Nanobody variants against the sporulation protein YqfC

Target, YqfC from Sporosarcina: MKKLFALHPSITIDEFNSVRITGNYQLTTLTEQSVSLQTDDYALTIRGEDVTVLELTEQHVYISIIELTEVSIRHKPAEEKLYES

Starting nanobody (VHH): QLQLVESGGGLVQAGGSLRLSCTASGFDQVMGWFRQGPGKEREFVASIIVAQGLTNYADSVKGRFTISRDNAKNTLYLQMNSLKSEDTAVYYCAAGGLLYTLKPEKTSDYDYWGKGTRVTVSS

Backbone model:
Amino acid sequence: MKKLFALHPSITIDEFNSVRITGNYQLTTLTEQSVSLQTDDYALTIRGEDVTVLELTEQHVYISIIELTEVSIRHKPAEEKLYES
Amino acid sequence: QLQLVESGGGLVQAGGSLRLSCTASGFDQVMGWFRQGPGKEREFVASIIVAQGLTNYADSVKGRFTISRDNAKNTLYLQMNSLKSEDTAVYYCAAGGLLYTLKPEKTSDYDYWGKGTRVTVSS
Repeated sequence: MKKLFALHPSITIDEFNSVRITGNYQLTTLTEQSVSLQTDDYALTIRGEDVTVLELTEQHVYISIIELTEVSIRHKPAEEKLYES
Repeated sequence: QLQLVESGGGLVQAGGSLRLSCTASGFDQVMGWFRQGPGKEREFVASIIVAQGLTNYADSVKGRFTISRDNAKNTLYLQMNSLKSEDTAVYYCAAGGLLYTLKPEKTSDYDYWGKGTRVTVSS
């Protein structure tokens, strides 16, 4: 029951104007046109216009984007892991 | 209502310490402290992104001031150590419901402001 979203990480893009991420994450950059974040295994970059974080909790982030232009999801390189994930 | 109430200001000797507190709503995404010295513009002191605990500090206070938040009490703190006469100012608590940057150092990054609490550092 507790931390239900933390057990199943996910990325959801809704109508190309919002992105919801659940699970462990850390925001790494945030500008008017871009947000980048990391989960346990992936690095994400989202680009568009008025990028705004609407909700931010320990296990959940909800991002609004006007005119979404790019969603990049990259599996983290093995060389950045000093131990298994 | 969405009023921020600061407390903890006062007169303190240079080199001393003071802790400011600010009671705010529990749904704010970002909180921060600003200050305004005599004849000066309001300037950034410190910020915290509530859910991630990410903190930022003005260069002039790094290593001396610590921002923190007690989520259970919805209270923001500013621990001020090694105070200098240059720290004399009215200190303002600020809060925002939306996050636009990981370094929210501008007044426009915040939606709500307290009335301020005065800190005077004597030599």

The site is made mostly of β-strand residues from two stretches of the target, Y25 to E32 and D50 to E58. It mixes hydrophobic side chains (L27, L30, V53, L54, L56) with threonines and acidic residues (E32, D50, E55, E58). Both chains are numbered sequentially, without an antibody numbering scheme.

All structures and outcomes here are computed, and none is measured. Each step mutates the binder and compares it with the reference, the best design up to that point.

The first step is Y100R, in CDR3, where the tyrosine rests against target T52. Set against the starting design, the variant is predicted to bind far better, and it becomes the reference. The arginine keeps the T52 contact and adds a salt bridge to target D50. Its long stem probably stands in for the ring, while its charged tip pairs with an acid that tyrosine leaves unused.

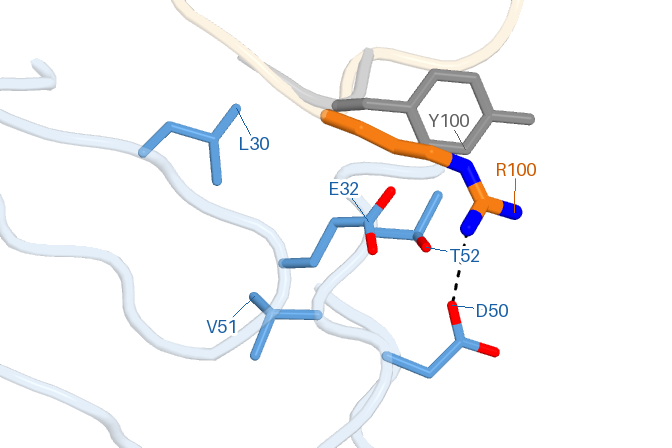
Y100R, with the old side chain in gray, the new one in orange and target L30, E32, D50, V51 and T52 in blue. The close-ups each come from a single predicted structure, whose polar contacts are dashed; the discussion ignores those that don't recur across predictions.

L102F alters a CDR3 leucine that lies along target L27, T28, T29 and L30. In the prediction, this mutant looks like a large step backward, and L102 stays. The phenylalanine cannot be placed reliably, so its contacts are unknown. A rigid ring may be too bulky for the space that leucine fills against this strand.

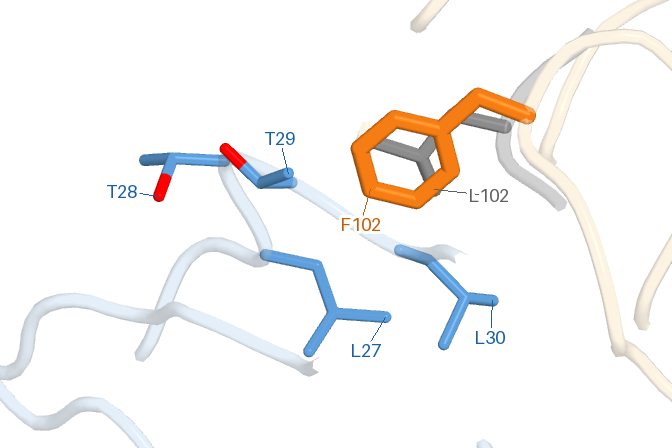
L102F beside target L27, T28, T29 and L30.

I49F changes a CDR2 residue that only grazes target L56. The binder with I49F is predicted to underperform the reference and is set aside. The ring makes fuller contact with target L56, and binder L99 gains packing against target V53. These added contacts do not explain the loss.

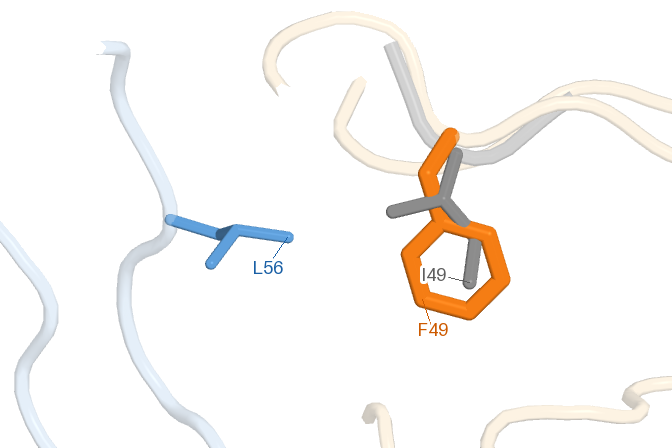
I49F with target L56.

G97D puts an acid in CDR3, where the glycine has only marginal contact with target V53 and L54. The short version for G97D: likely no change in predicted binding, so G97 remains. The aspartate is just as peripheral, which may be why its charge is tolerated near an acidic site.

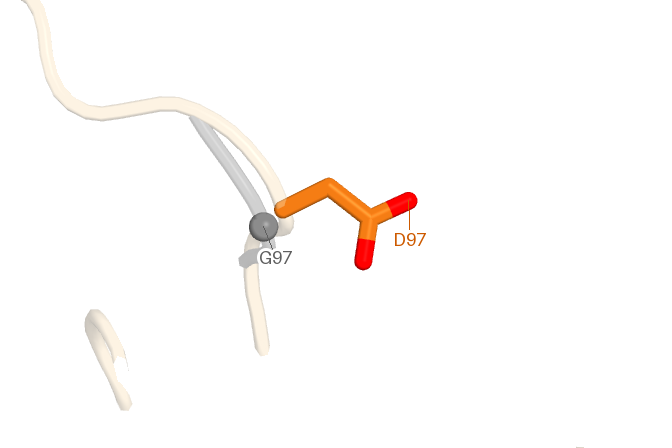
G97D, with no target residue near enough to be drawn.

Q52R replaces a CDR2 glutamine that hydrogen-bonds to the backbone of target L27. Compared with the reference, the variant's computed binding is judged far worse, and it is dropped. No dependable arrangement emerges for the arginine. Its longer, charged side chain may not fit so near the target backbone.

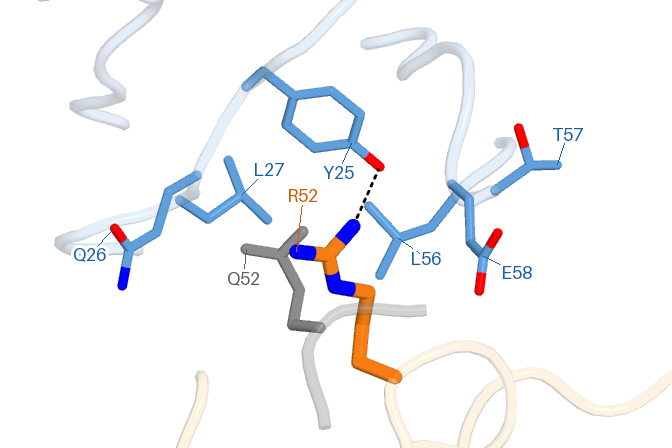
Q52R among target Y25, Q26, L27, L56, T57 and E58.

A51M lengthens the neighboring CDR2 residue, whose methyl group sits against target L56 and T57. This mutant looks like a step backward in the model, and alanine is kept. Methionine touches the same two residues, but binder Q52 trades its hydrogen bond to the target L27 backbone for one to target Y25. The extra bulk seems to shift the loop without reaching new surface.

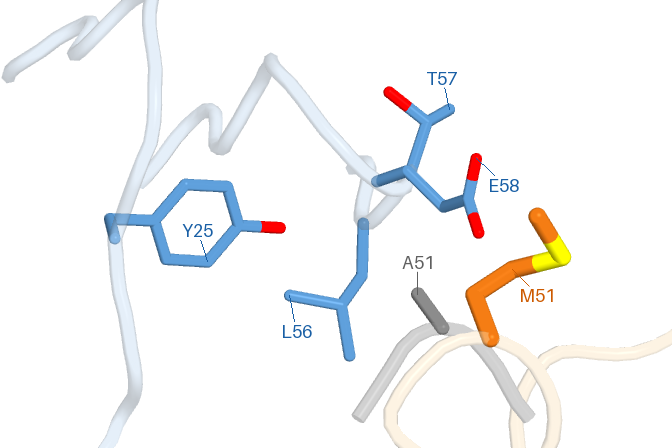
A51M near target Y25, L56, T57 and E58.

Q29I/R100Y pairs a CDR1 mutation with a return to tyrosine in CDR3. Binder Q29 lies against target E55 and L56 and hydrogen-bonds to the L56 backbone, while R100 engages target D50 and T52. The binder with both mutations is predicted to match the reference, and neither is adopted. I29 keeps the packing without the hydrogen bond, Y100 keeps T52 without the salt bridge, and binder L99 gains packing on target V53. Because tyrosine ranks far below arginine in the first step, isoleucine may be offsetting a loss, although it is not tested alone.

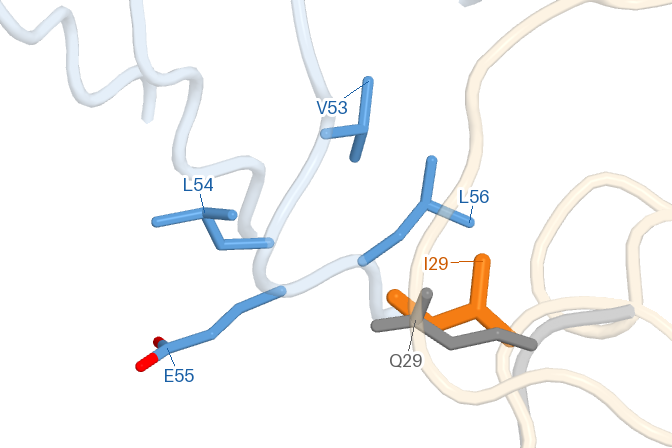
Q29I beside target V53, L54, E55 and L56.

L98R changes a CDR3 leucine that contacts target T52 and L54. In short, the prediction for L98R is better binding, and the variant becomes the reference. Arginine covers the same two residues, so the contacts alone do not account for the gain. One possibility is that its stem preserves the packing while its charge complements the acidic surroundings.

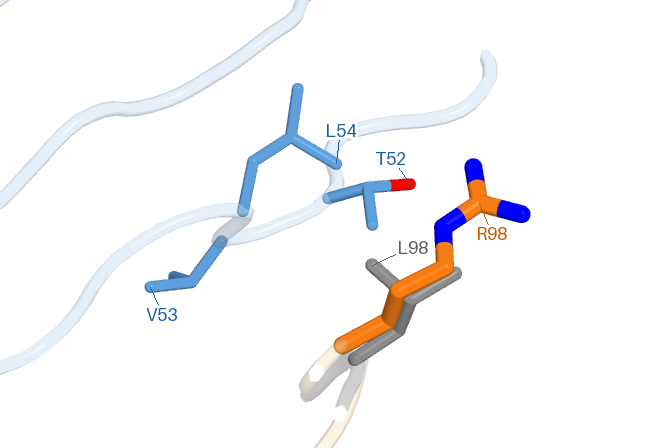
L98R against target T52, V53 and L54.

Q52N/L99W shortens one side chain and enlarges another. Binder Q52 now touches target Q26 and L27, hydrogen-bonding to the former and to the backbone of the latter. L99, in CDR3, rests on target L30 and shares a main-chain hydrogen bond with target V53. Weighed against the reference, the variant's modelled binding is far worse, and both mutations are discarded. Neither new residue can be located with confidence. Asparagine may be too short or tryptophan too large, but the two effects cannot be separated.

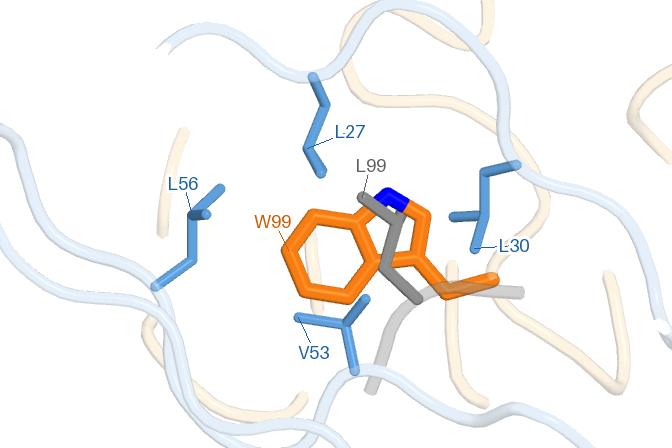
L99W with target L27, L30, V53 and L56.

Q29N removes a methylene from the CDR1 glutamine that leans on target E55 and L56. As modelled, the mutant looks like a wash, and the reference stands. Asparagine gives up that packing and hydrogen-bonds to the backbone of target L54, apparently an even exchange.

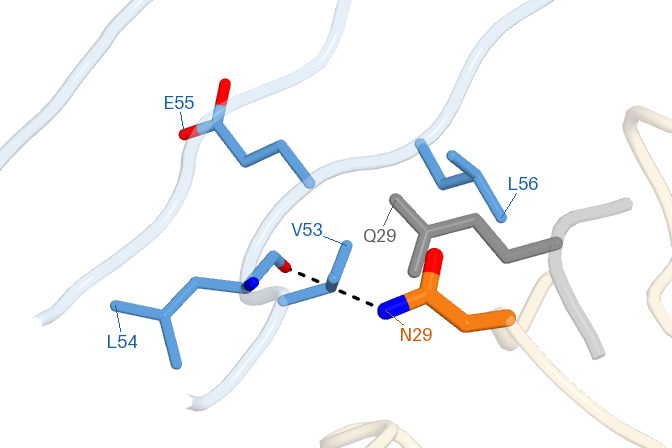
Q29N near target V53, L54, E55 and L56.

Q29L/L54I replaces the same glutamine, still against target E55 and L56, together with the binder's own L54, a CDR2 residue that brushes target Q26. The binder with Q29L/L54I is expected to outbind the reference, and both mutations are carried forward. L29 settles on target L54 and L56, while I54 only skims target Q26 and L27. Binder I49 gains packing with target L56, and R98 loses it with target L54. A hydrophobic match at position 29 is plausible, but neither mutation can be credited separately.

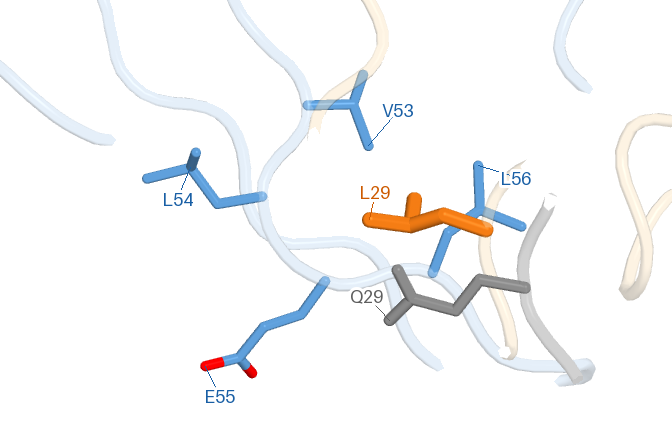
Q29L alongside target V53, L54, E55 and L56.

Q52I removes the amide from a residue that here contacts target Y25, Q26 and L27, with hydrogen bonds to Q26 and to the backbones of the other two. The short version for Q52I: no expected change in binding, and glutamine stays. Isoleucine lies against target Y25 and L56, and binder I49 loses its packing on L56. Nonpolar contact seems able to make up for the missing hydrogen bonds.

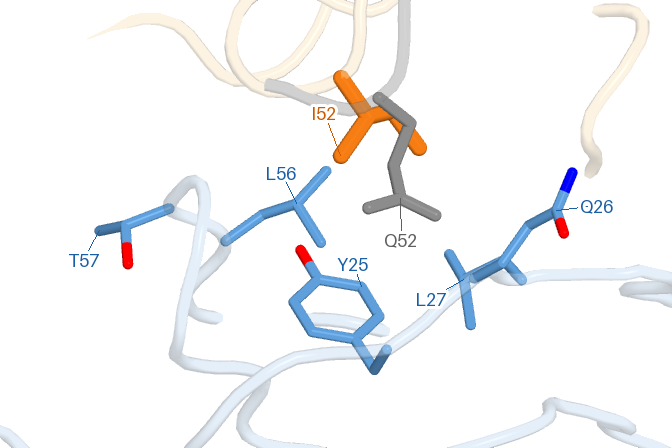
Q52I among target Y25, Q26, L27, L56 and T57.

V30A trims a CDR1 residue that has no lasting contact with the target. Next to the reference, the variant's predicted binding is judged equivalent, and V30 is retained. Alanine likewise makes no consistent contact. Binder L29 picks up target V53 and binder Q52 picks up target L56, which I49 lets go, with no evident net effect.

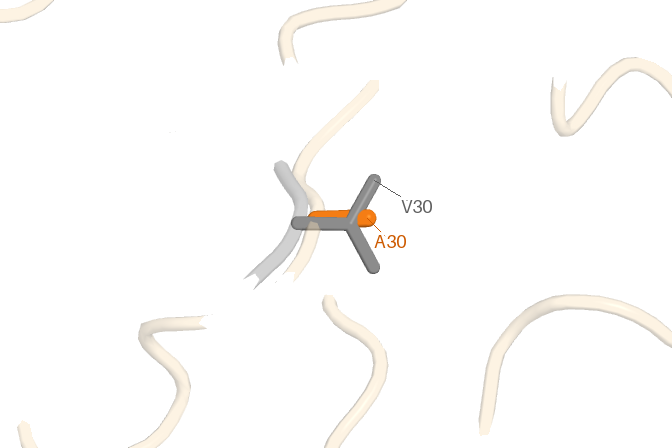
V30A, with no target residue within drawing range.

V50S makes a CDR2 position polar, replacing a valine that does not regularly touch the target. This mutant looks like an improvement in the prediction and becomes the reference. Serine has no stable target contact either, but binder L29 gains target V53, and Q52 gains packing on target L56 and a backbone hydrogen bond to target Q26. Binder I49 loses its L56 contact. The effect may be indirect, through loop shape, although most of these shifts also accompany the neutral V30A.

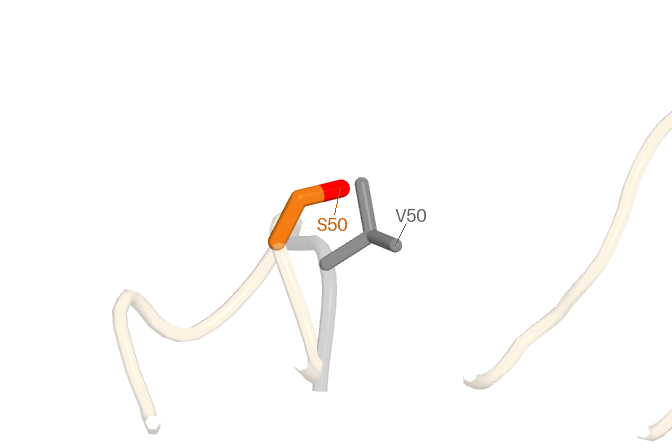
V50S, with no target residue close enough to appear.

L99D introduces an acid where the leucine meets target L30 and pairs its backbone with target V53. The binder with L99D is predicted to fall far short of the reference and is not kept. The model gives no trustworthy position for the aspartate. Burying a charge against a hydrophobic patch is the likely cost.

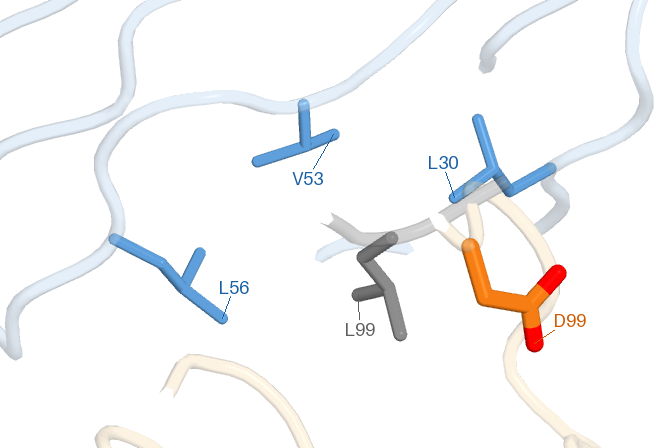
L99D laid onto the reference's pose, with target L30, V53 and L56.

L99G removes the same leucine side chain, the one resting on target L30. In brief, the prediction for L99G is far worse binding, so L99 remains. The main-chain hydrogen bond to target V53 survives, but the L30 contact disappears and binder R100 loses its packing on target T52. Backbone pairing alone appears insufficient, and glycine may also loosen the loop.

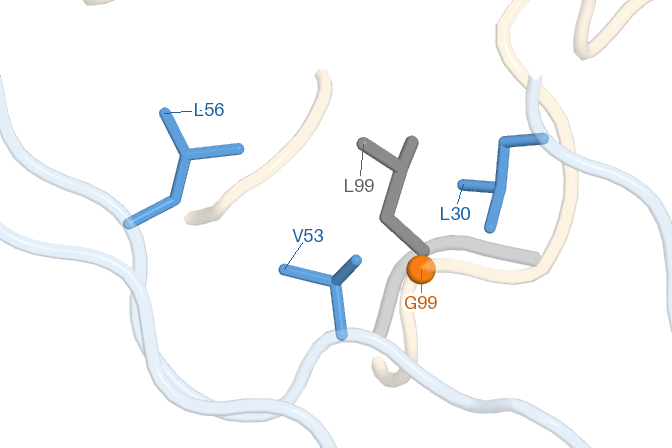
L99G near target L30, V53 and L56.

R98K exchanges one basic residue for another where the arginine lies across target T52 and L54. Assessed against the reference, the variant's computed binding is equivalent, and R98 is kept. Lysine holds only the T52 contact. This supports the idea that positive charge matters more here than packing on target L54.

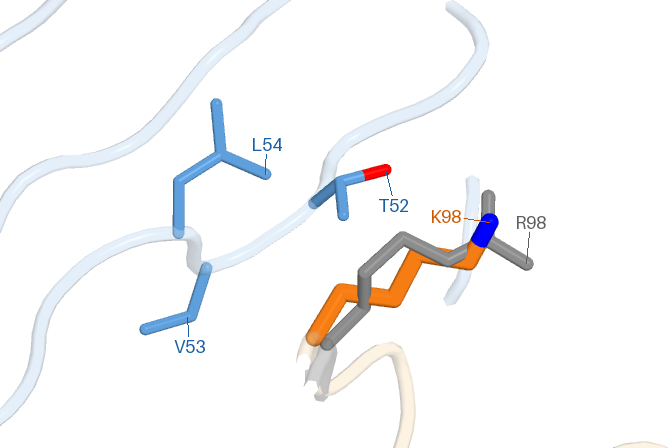
R98K beside target T52, V53 and L54.

L29M/Q52T changes both CDR1 and CDR2. Binder L29 contacts target V53, L54 and L56, while Q52 touches target L56 and both packs and hydrogen-bonds along Y25, Q26 and L27. The double mutant looks like a step backward in predicted binding and is set aside. Methionine keeps the leucine's partners and adds target E55, whereas threonine loses the hydrogen bonds and scarcely reaches target Y25 and L56. The contacts point toward position 52, but neither mutation is tested alone.

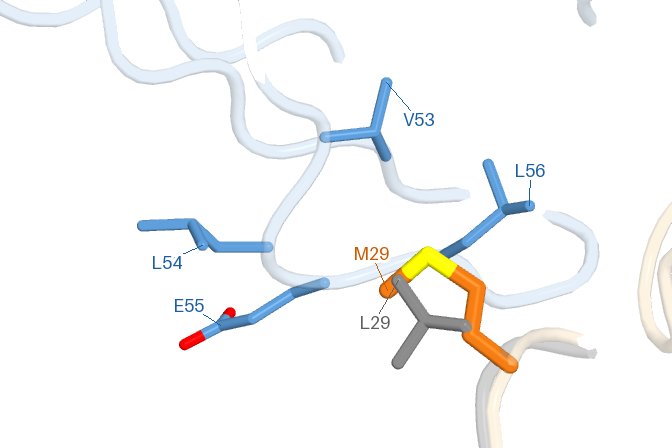
L29M with target V53, L54, E55 and L56.

The highest-ranked design of the series carries Q29L/V50S/L54I/L98R/Y100R. It is predicted to bind far better than the start, and its interface is modelled with confidence.

Final sequence: QLQLVESGGGLVQAGGSLRLSCTASGFDLVMGWFRQGPGKEREFVASIISAQGITNYADSVKGRFTISRDNAKNTLYLQMNSLKSEDTAVYYCAAGGRLRTLKPEKTSDYDYWGKGTRVTVSS

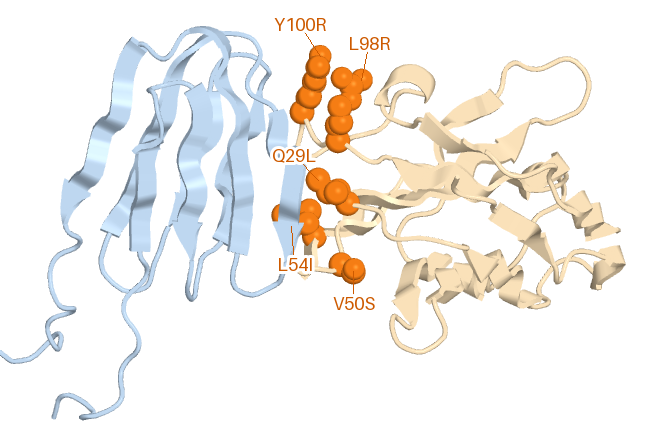
The whole final complex, with the target in pale blue, the binder in pale orange and the side chains that differ from the start as orange spheres.

The predictions favor a binder anchored by two CDR3 leucines: L99, which covers target L30 and pairs its backbone with V53, and L102, which lies along target L27 to L30. Beside them they favor long, basic side chains. R100 forms a salt bridge with target D50 and, in the final model, also touches target E32 and hydrogen-bonds to T52. At position 98, arginine and lysine serve about equally.

Around target L56, the predictions favor a small alanine at binder position 51 and either a hydrogen-bonding glutamine or a nonpolar isoleucine at 52. Leucine at 29 suits target V53, L54 and L56, though its benefit is seen only together with binder I54, and serine at 50 appears to help indirectly. The substitutions to avoid, on these predictions, are aspartate or glycine at 99, phenylalanine at 102 and arginine at 52, followed by the less costly phenylalanine at 49 and methionine at 51. Tryptophan at 99 and short polar residues at 52 are also suspect, although they appear only in double mutants.